Substitutions in a minibinder against a 4Fe-4S Wbl-type protein

The target is a 4Fe-4S Wbl-type domain-containing protein from Acrocarpospora, possibly just one domain of it. All structures and binding changes here come from computation, and none has been checked by measurement.

Target sequence: MTLLQLPRTIAPPNTLSDLNELRLTVMAYGTCRGTTNPDAWFPDEPDWEDDSQEATEARGTHKQTARMLCGGCPVRAECLEAALAEEQLLPRSAIHGIRGARSAWERLKLRRSRQRSATRQTRKAA

Starting design: SKKELDEQAEIIRAIAEKYLGKYSPKVFKAIEKALDDYDDNKDELSEKTLIQILSAAAYRIIQFLLALQ

Here is the predicted structure of the unmutated complex.
Amino acid sequence: MTLLQLPRTIAPPNTLSDLNELRLTVMAYGTCRGTTNPDAWFPDEPDWEDDSQEATEARGTHKQTARMLCGGCPVRAECLEAALAEEQLLPRSAIHGIRGARSAWERLKLRRSRQRSATRQTRKAA
Amino acid sequence: SKKELDEQAEIIRAIAEKYLGKYSPKVFKAIEKALDDYDDNKDELSEKTLIQILSAAAYRIIQFLLALQ
């Protein structure tokens, strides 16, 4: 049985120096440190357009795997924000692997959600 | 410059293949795909974005080389 933890959040990094501080924190304290199987963090992702039952089930499995691998990680919030900052301008095909207790699919949805919120604020300010 | 970034991309790809290719093939494939995206889009992407792609690839190599040690 996996215990649920309340999410801890941190501010997105504003500079490369701030991003690198998060990266160093993750390397120092992350539970993925010392794994003998790095590939466990890189499940095969369905194509973005794939709406099949198989793709939906795979994404659910990857979500569960992310919680199993990273749920107890003390720096998962830092890991997630580092991943989102790295991925902000990357094409979808460069976004892969489990980072910060989130699958690649979940991180792309988070990116889109943050972008929609930023756009909504700009429109209302106009 | 783009010439310097291309040289760094070649080094990153070679290191990833040498140290991750046999023992962590999914990690290597993810890094290789990111570097292929760099090569395919480098005339369209800003220097800032290209640096971010290469920085992310290098960090991933270091992260998982430390894990394998």

The 69-residue binder meets the target mainly through helices 2 and 3. On helix 2, K26 and V27 hydrogen-bond to target D39 through the backbone and join A30 against target F42, while K33 and D37 reach target S93 and P91. On helix 3, I53 lies against target L90, Y59 covers target R23 and M27, R60 forms a salt bridge with target E86, and F64 rests on target P38 and F42. Each mutant is made from the running best and compared with it.

L66P, near the end of helix 3, is predicted to be tolerated, with no real change. The leucine only grazes target M27, whereas the proline meets target R33. Binder I62 and Q63 gain contacts with target R33 and C32, and binder L68 leaves target P38. Proline disrupts helices, but probably costs little so near the terminus. The starting design remains the running best.

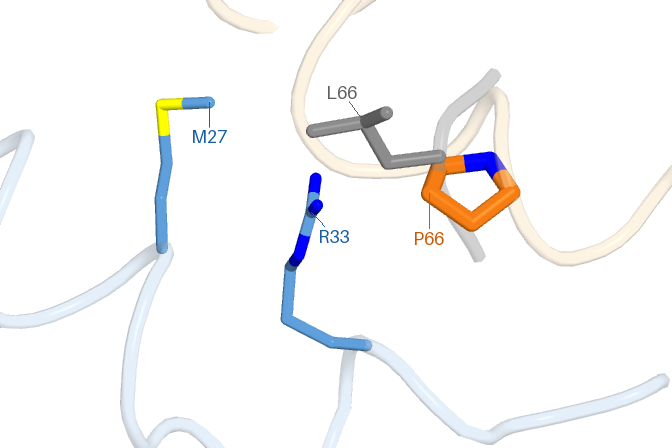
L66P beside target M27 and R33, with the old side chain gray, the new one orange and target residues blue. The close-ups each come from a single predicted structure, whose polar contacts are dashed; the text goes by what most predictions agree on, which may be fewer bonds.

A56L, in the middle of helix 3, leaves predicted affinity about the same. The alanine sits against target E86, while the longer leucine merely brushes target R23, E86, L90, A94 and R99. Binder D37 and L45 pick up target S93 and P91. The added bulk seems to find no snug pocket, and it is not kept.

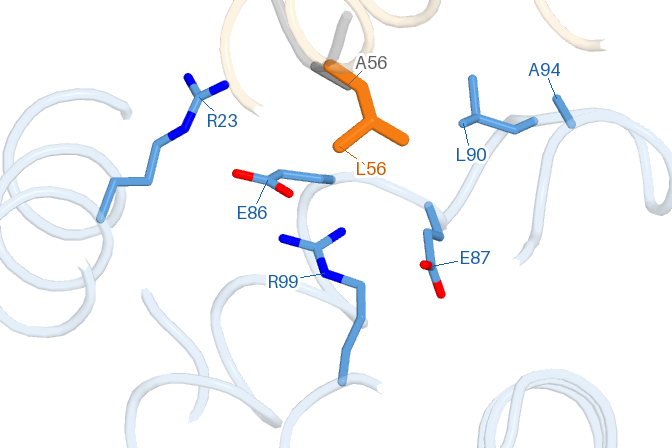
A56L with target R23, E86, E87, L90, A94 and R99.

L66W is predicted to be harmless, but no improvement. The indole spans target M27 and R33, and binder Y59 gains a hydrogen bond to the backbone of target R23, but binder A56 loses target E86. Position 66 appears to accept very different shapes, and the leucine stays.

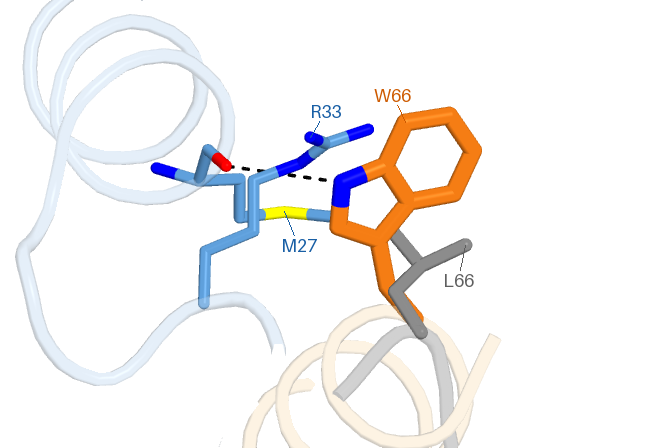
L66W with target M27 and R33.

The mutant K26R+A30Y+F64M is predicted to bind worse. On helix 2, the arginine keeps the lysine's contacts with target D39 and F42. The tyrosine still touches target F42 and H96, but trades a backbone hydrogen bond with H96 for a bond to the backbone of target E45. On helix 3, the methionine hardly reaches target P38 and F42. Binder S24 and S55 also lose target P38 and R23. No single substitution can be blamed, and none is kept.

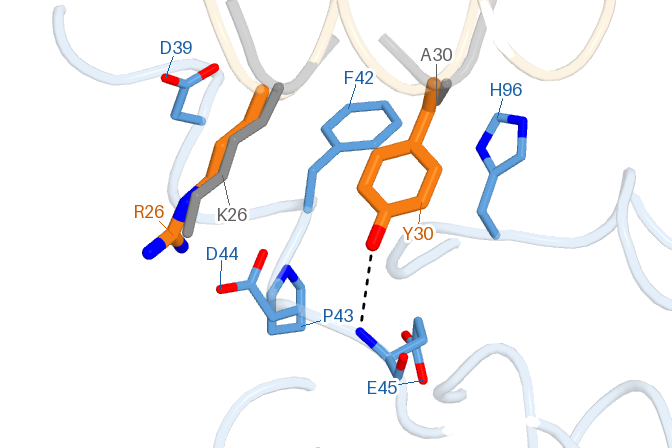
K26R and A30Y with target D39, F42, P43, D44, E45 and H96.

F64P is expected to hurt. The phenylalanine lies against target P38 and F42, and with proline the complex cannot be modelled reliably. Proline offers little reach and lacks the amide hydrogen that a helix needs, so it may both uncover this patch and distort helix 3. It is discarded.

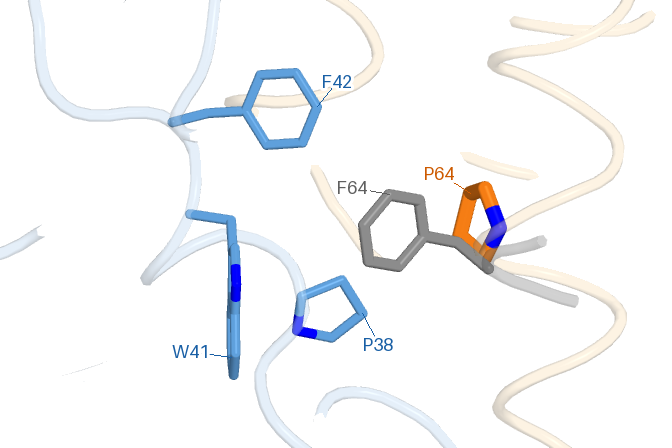
F64P with target P38, W41 and F42.

With S24A+D37F, predicted affinity is far lower. Binder S24, in the loop before helix 2, normally touches target P38, and binder D37 touches target P91. The mutant has no dependable placement, so contacts cannot show which substitution is responsible. The running best is unchanged.

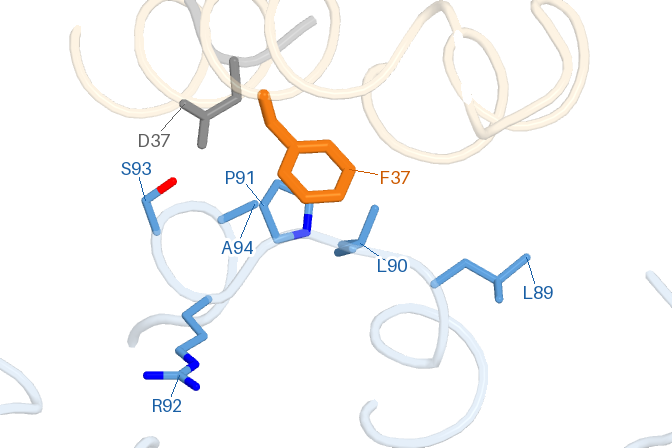
D37F, overlaid on the earlier design's pose, with target L89, L90, P91, R92, S93 and A94.

S55G+Y59F+I62K, all on helix 3, is predicted to bind better. The glycine gives up the serine's hydrogen bond to target R23. The phenylalanine keeps target R23 and M27 and adds V26 and R99, and the lysine lies along target M27, which the isoleucine only skimmed. Binder F64 gains target T35 and W41, and binder A67 gains T35, while binder L68 leaves target P38. A ring without a hydroxyl may suit the greasy target V26 and M27, though the credit belongs to the set. This becomes the running best.

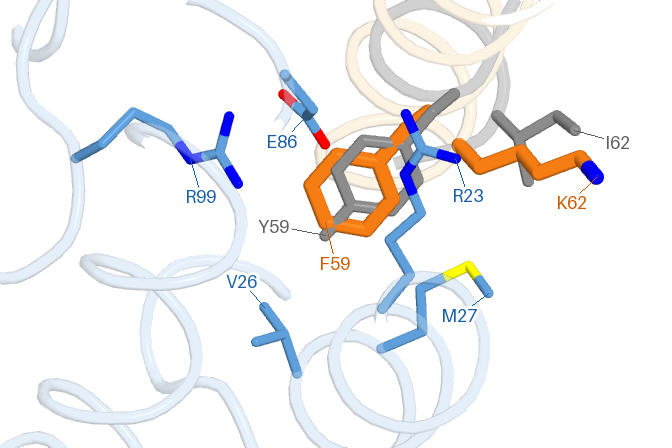
Y59F and I62K with target R23, V26, M27, E86 and R99.

K33R+A56T+F64Y is predicted to be very damaging. In the running best, binder K33 touches target H96, binder A56 touches target E86, and binder F64 nestles among target C32, T35, P38, W41 and F42. No trustworthy arrangement emerges for the mutant. A hydroxyl may be awkward in that largely nonpolar hollow, and threonine favors helices less than alanine does, but the effects cannot be separated. All three are dropped.

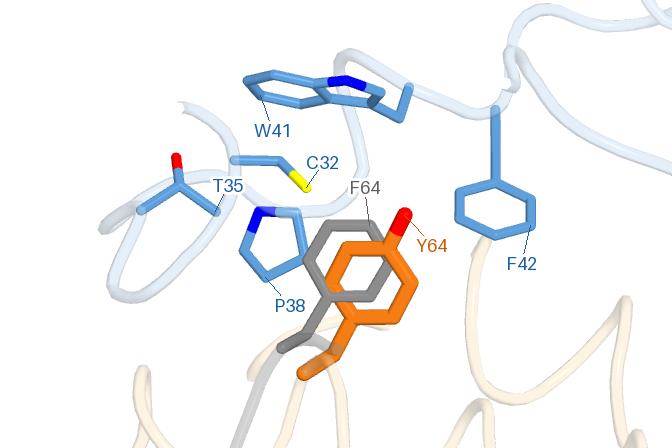
F64Y with target C32, T35, P38, W41 and F42.

S24Y is predicted to be harmful. Tyrosine touches target P38 just as serine does. Binder V27 and L66 gain target D39 and M27, while binder F59 loses target R99. These shifts do not clearly explain the result. Serine often caps the start of a helix, a role that tyrosine would fill poorly, and it is retained.

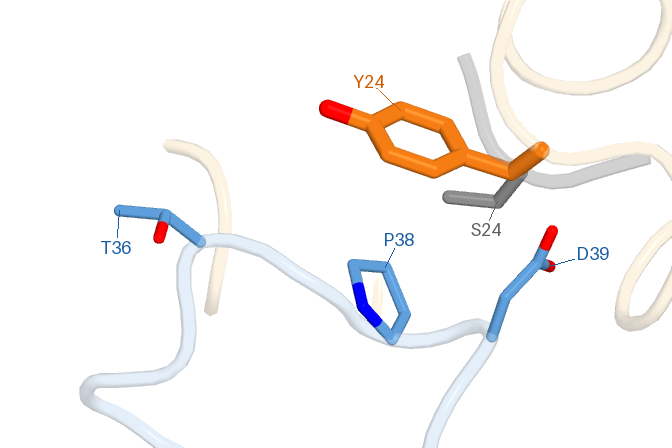
S24Y with target T36, P38 and D39.

For F59S+L66E, predicted affinity is lower. The serine hydrogen-bonds to target R23 but gives up the ring's cover of R23, V26, M27 and R99. The glutamate forms a salt bridge with target R33, and binder R60 gains one with target E86 while losing target F42. The new polar links probably cannot repay the lost nonpolar burial, and the pair is set aside.

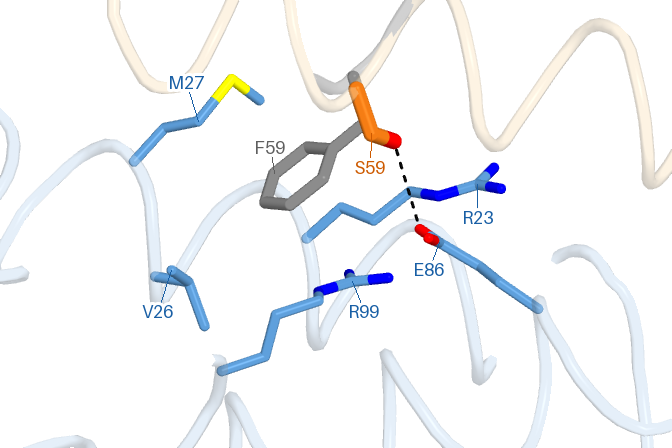
F59S with target R23, V26, M27, E86 and R99.

S24A+F64M is predicted to bind much worse. It alters two binder residues that touch target P38, and the resulting model is too uncertain to read contacts from. S24A has now appeared in two large predicted losses, which fits a role for the serine, though never as a lone substitution. Neither change is kept.

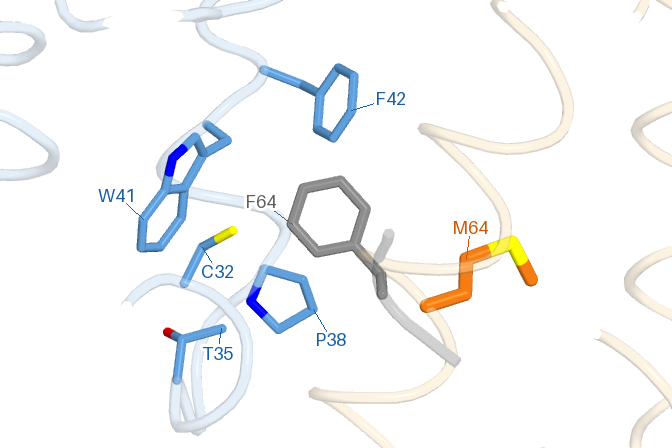
F64M with target C32, T35, P38, W41 and F42.

R60Y+A67L, on helix 3, is expected to hurt badly. Binder R60 lies against target F42 and R99 and hydrogen-bonds to the backbone of target H96, while binder A67 sits by target T35. The mutant finds no convincing docked position. Tyrosine may be unable to replace the arginine's bond, or leucine may crowd target T35. The running best stands.

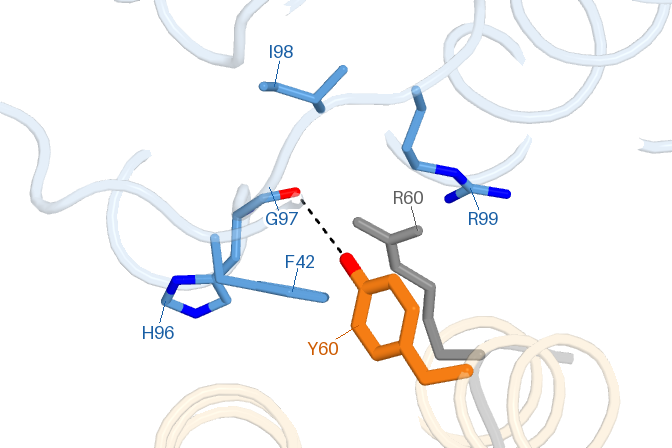
R60Y with target F42, H96, G97, I98 and R99.

R60L alone is predicted to be strongly damaging, again without a reliable model of the complex. Removing a positive charge near target R99 and R107 might look attractive, but leucine is shorter and its side chain cannot donate a hydrogen bond. Arginine's reach and polar tip apparently outweigh the repulsion, so it stays.

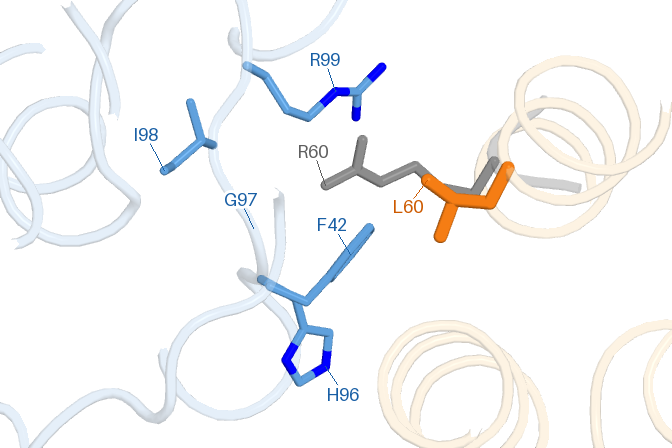
R60L with target F42, H96, G97, I98 and R99.

P25A+K26R, at the start of helix 2, is predicted to bind worse. The alanine gains a backbone hydrogen bond to target D39, which the proline scarcely touched. The arginine keeps the lysine's contacts, including a salt bridge with target D44, and adds a bond to the backbone of target F42. The contacts do not account for the decline, though losing proline's rigidity might. Both are left behind.

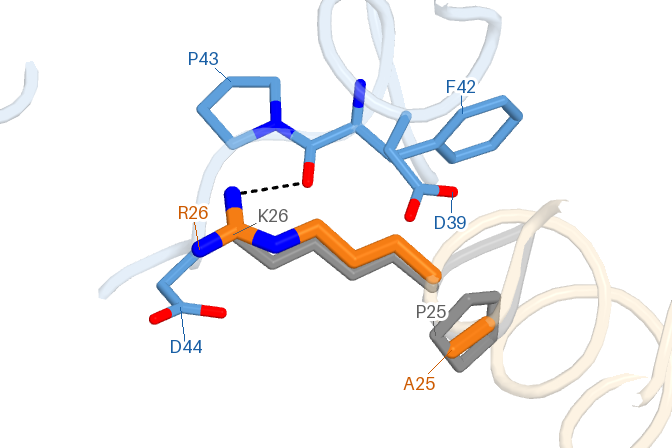
P25A and K26R with target D39, F42, P43 and D44.

D37F alone is predicted to be advantageous. The aspartate touches target P91 and hydrogen-bonds to target S93, whereas the phenylalanine gives up that bond and covers target L90 and P91. A ring plausibly suits this nonpolar ledge better than a charge does. The result casts further suspicion on S24A in the earlier pairing, although the background differs. D37F joins the running best.

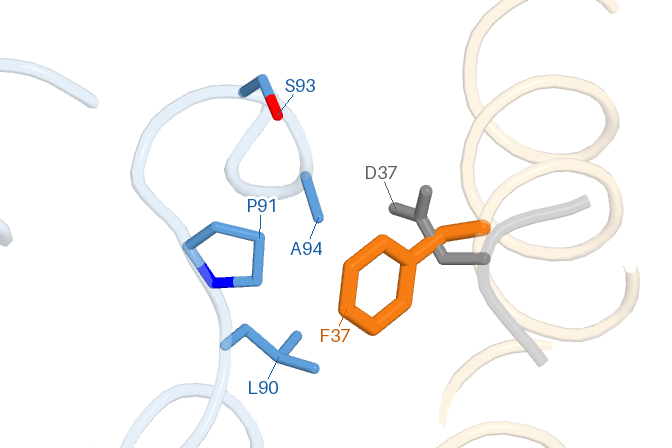
D37F with target L90, P91, S93 and A94.

With A34I+F64M, predicted affinity is higher. The alanine on helix 2 has no lasting target contact, but the isoleucine reaches target L90. The methionine keeps target F42 and lets go of T35, P38 and W41. Binder V27, K33 and Q52 gain target D39, A94 and L89, while binder S24 leaves target P38. Since F64M also appeared in two mutants predicted to bind worse, extra burial of target L90 is the likelier source of the gain, though unproven. Both substitutions are carried forward.

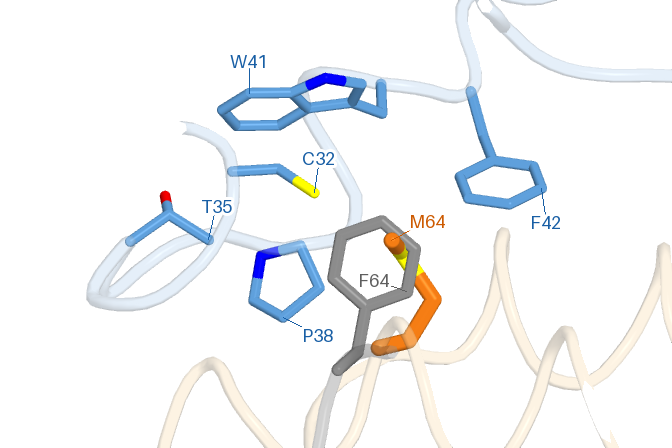
F64M with target C32, T35, P38, W41 and F42.

The best design overall is A34I+D37F+S55G+Y59F+I62K+F64M. It is predicted to bind far better than the start, and its interface is modelled with confidence.

Final design: SKKELDEQAEIIRAIAEKYLGKYSPKVFKAIEKILDFYDDNKDELSEKTLIQILGAAAFRIKQMLLALQ

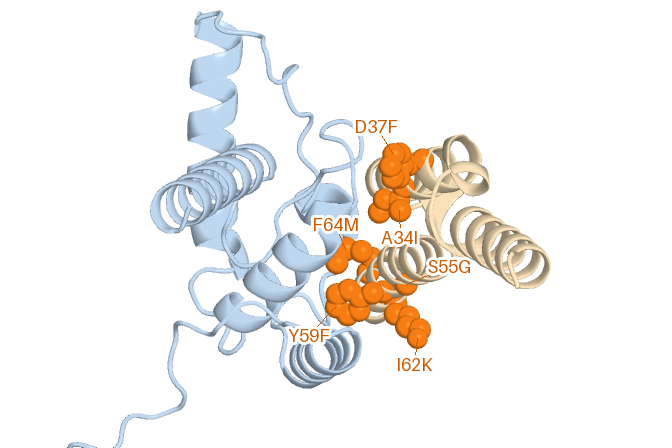
The final complex, with the target pale blue, the binder pale orange and side chains that differ from the start as orange spheres.

The predictions favor nonpolar cover in three places. Target L90 and P91 suit a phenylalanine at binder position 37, supported by isoleucines at 34 and 53. Target R23, V26 and M27 suit an aromatic ring at 59. Target F42 is surrounded by binder K26, V27, A30, R60 and a sizeable nonpolar residue at 64, either phenylalanine or, in the final context, methionine. The favored polar features are the backbone bonds from binder 26 and 27 to target D39, and arginine at 60 despite the like charge nearby. Binder 66 is permissive, and extra bulk at 56 brings no predicted gain. The predictions argue against replacing binder S24 or R60, putting proline at 64, or trading nonpolar cover for extra hydrogen bonds and salt bridges.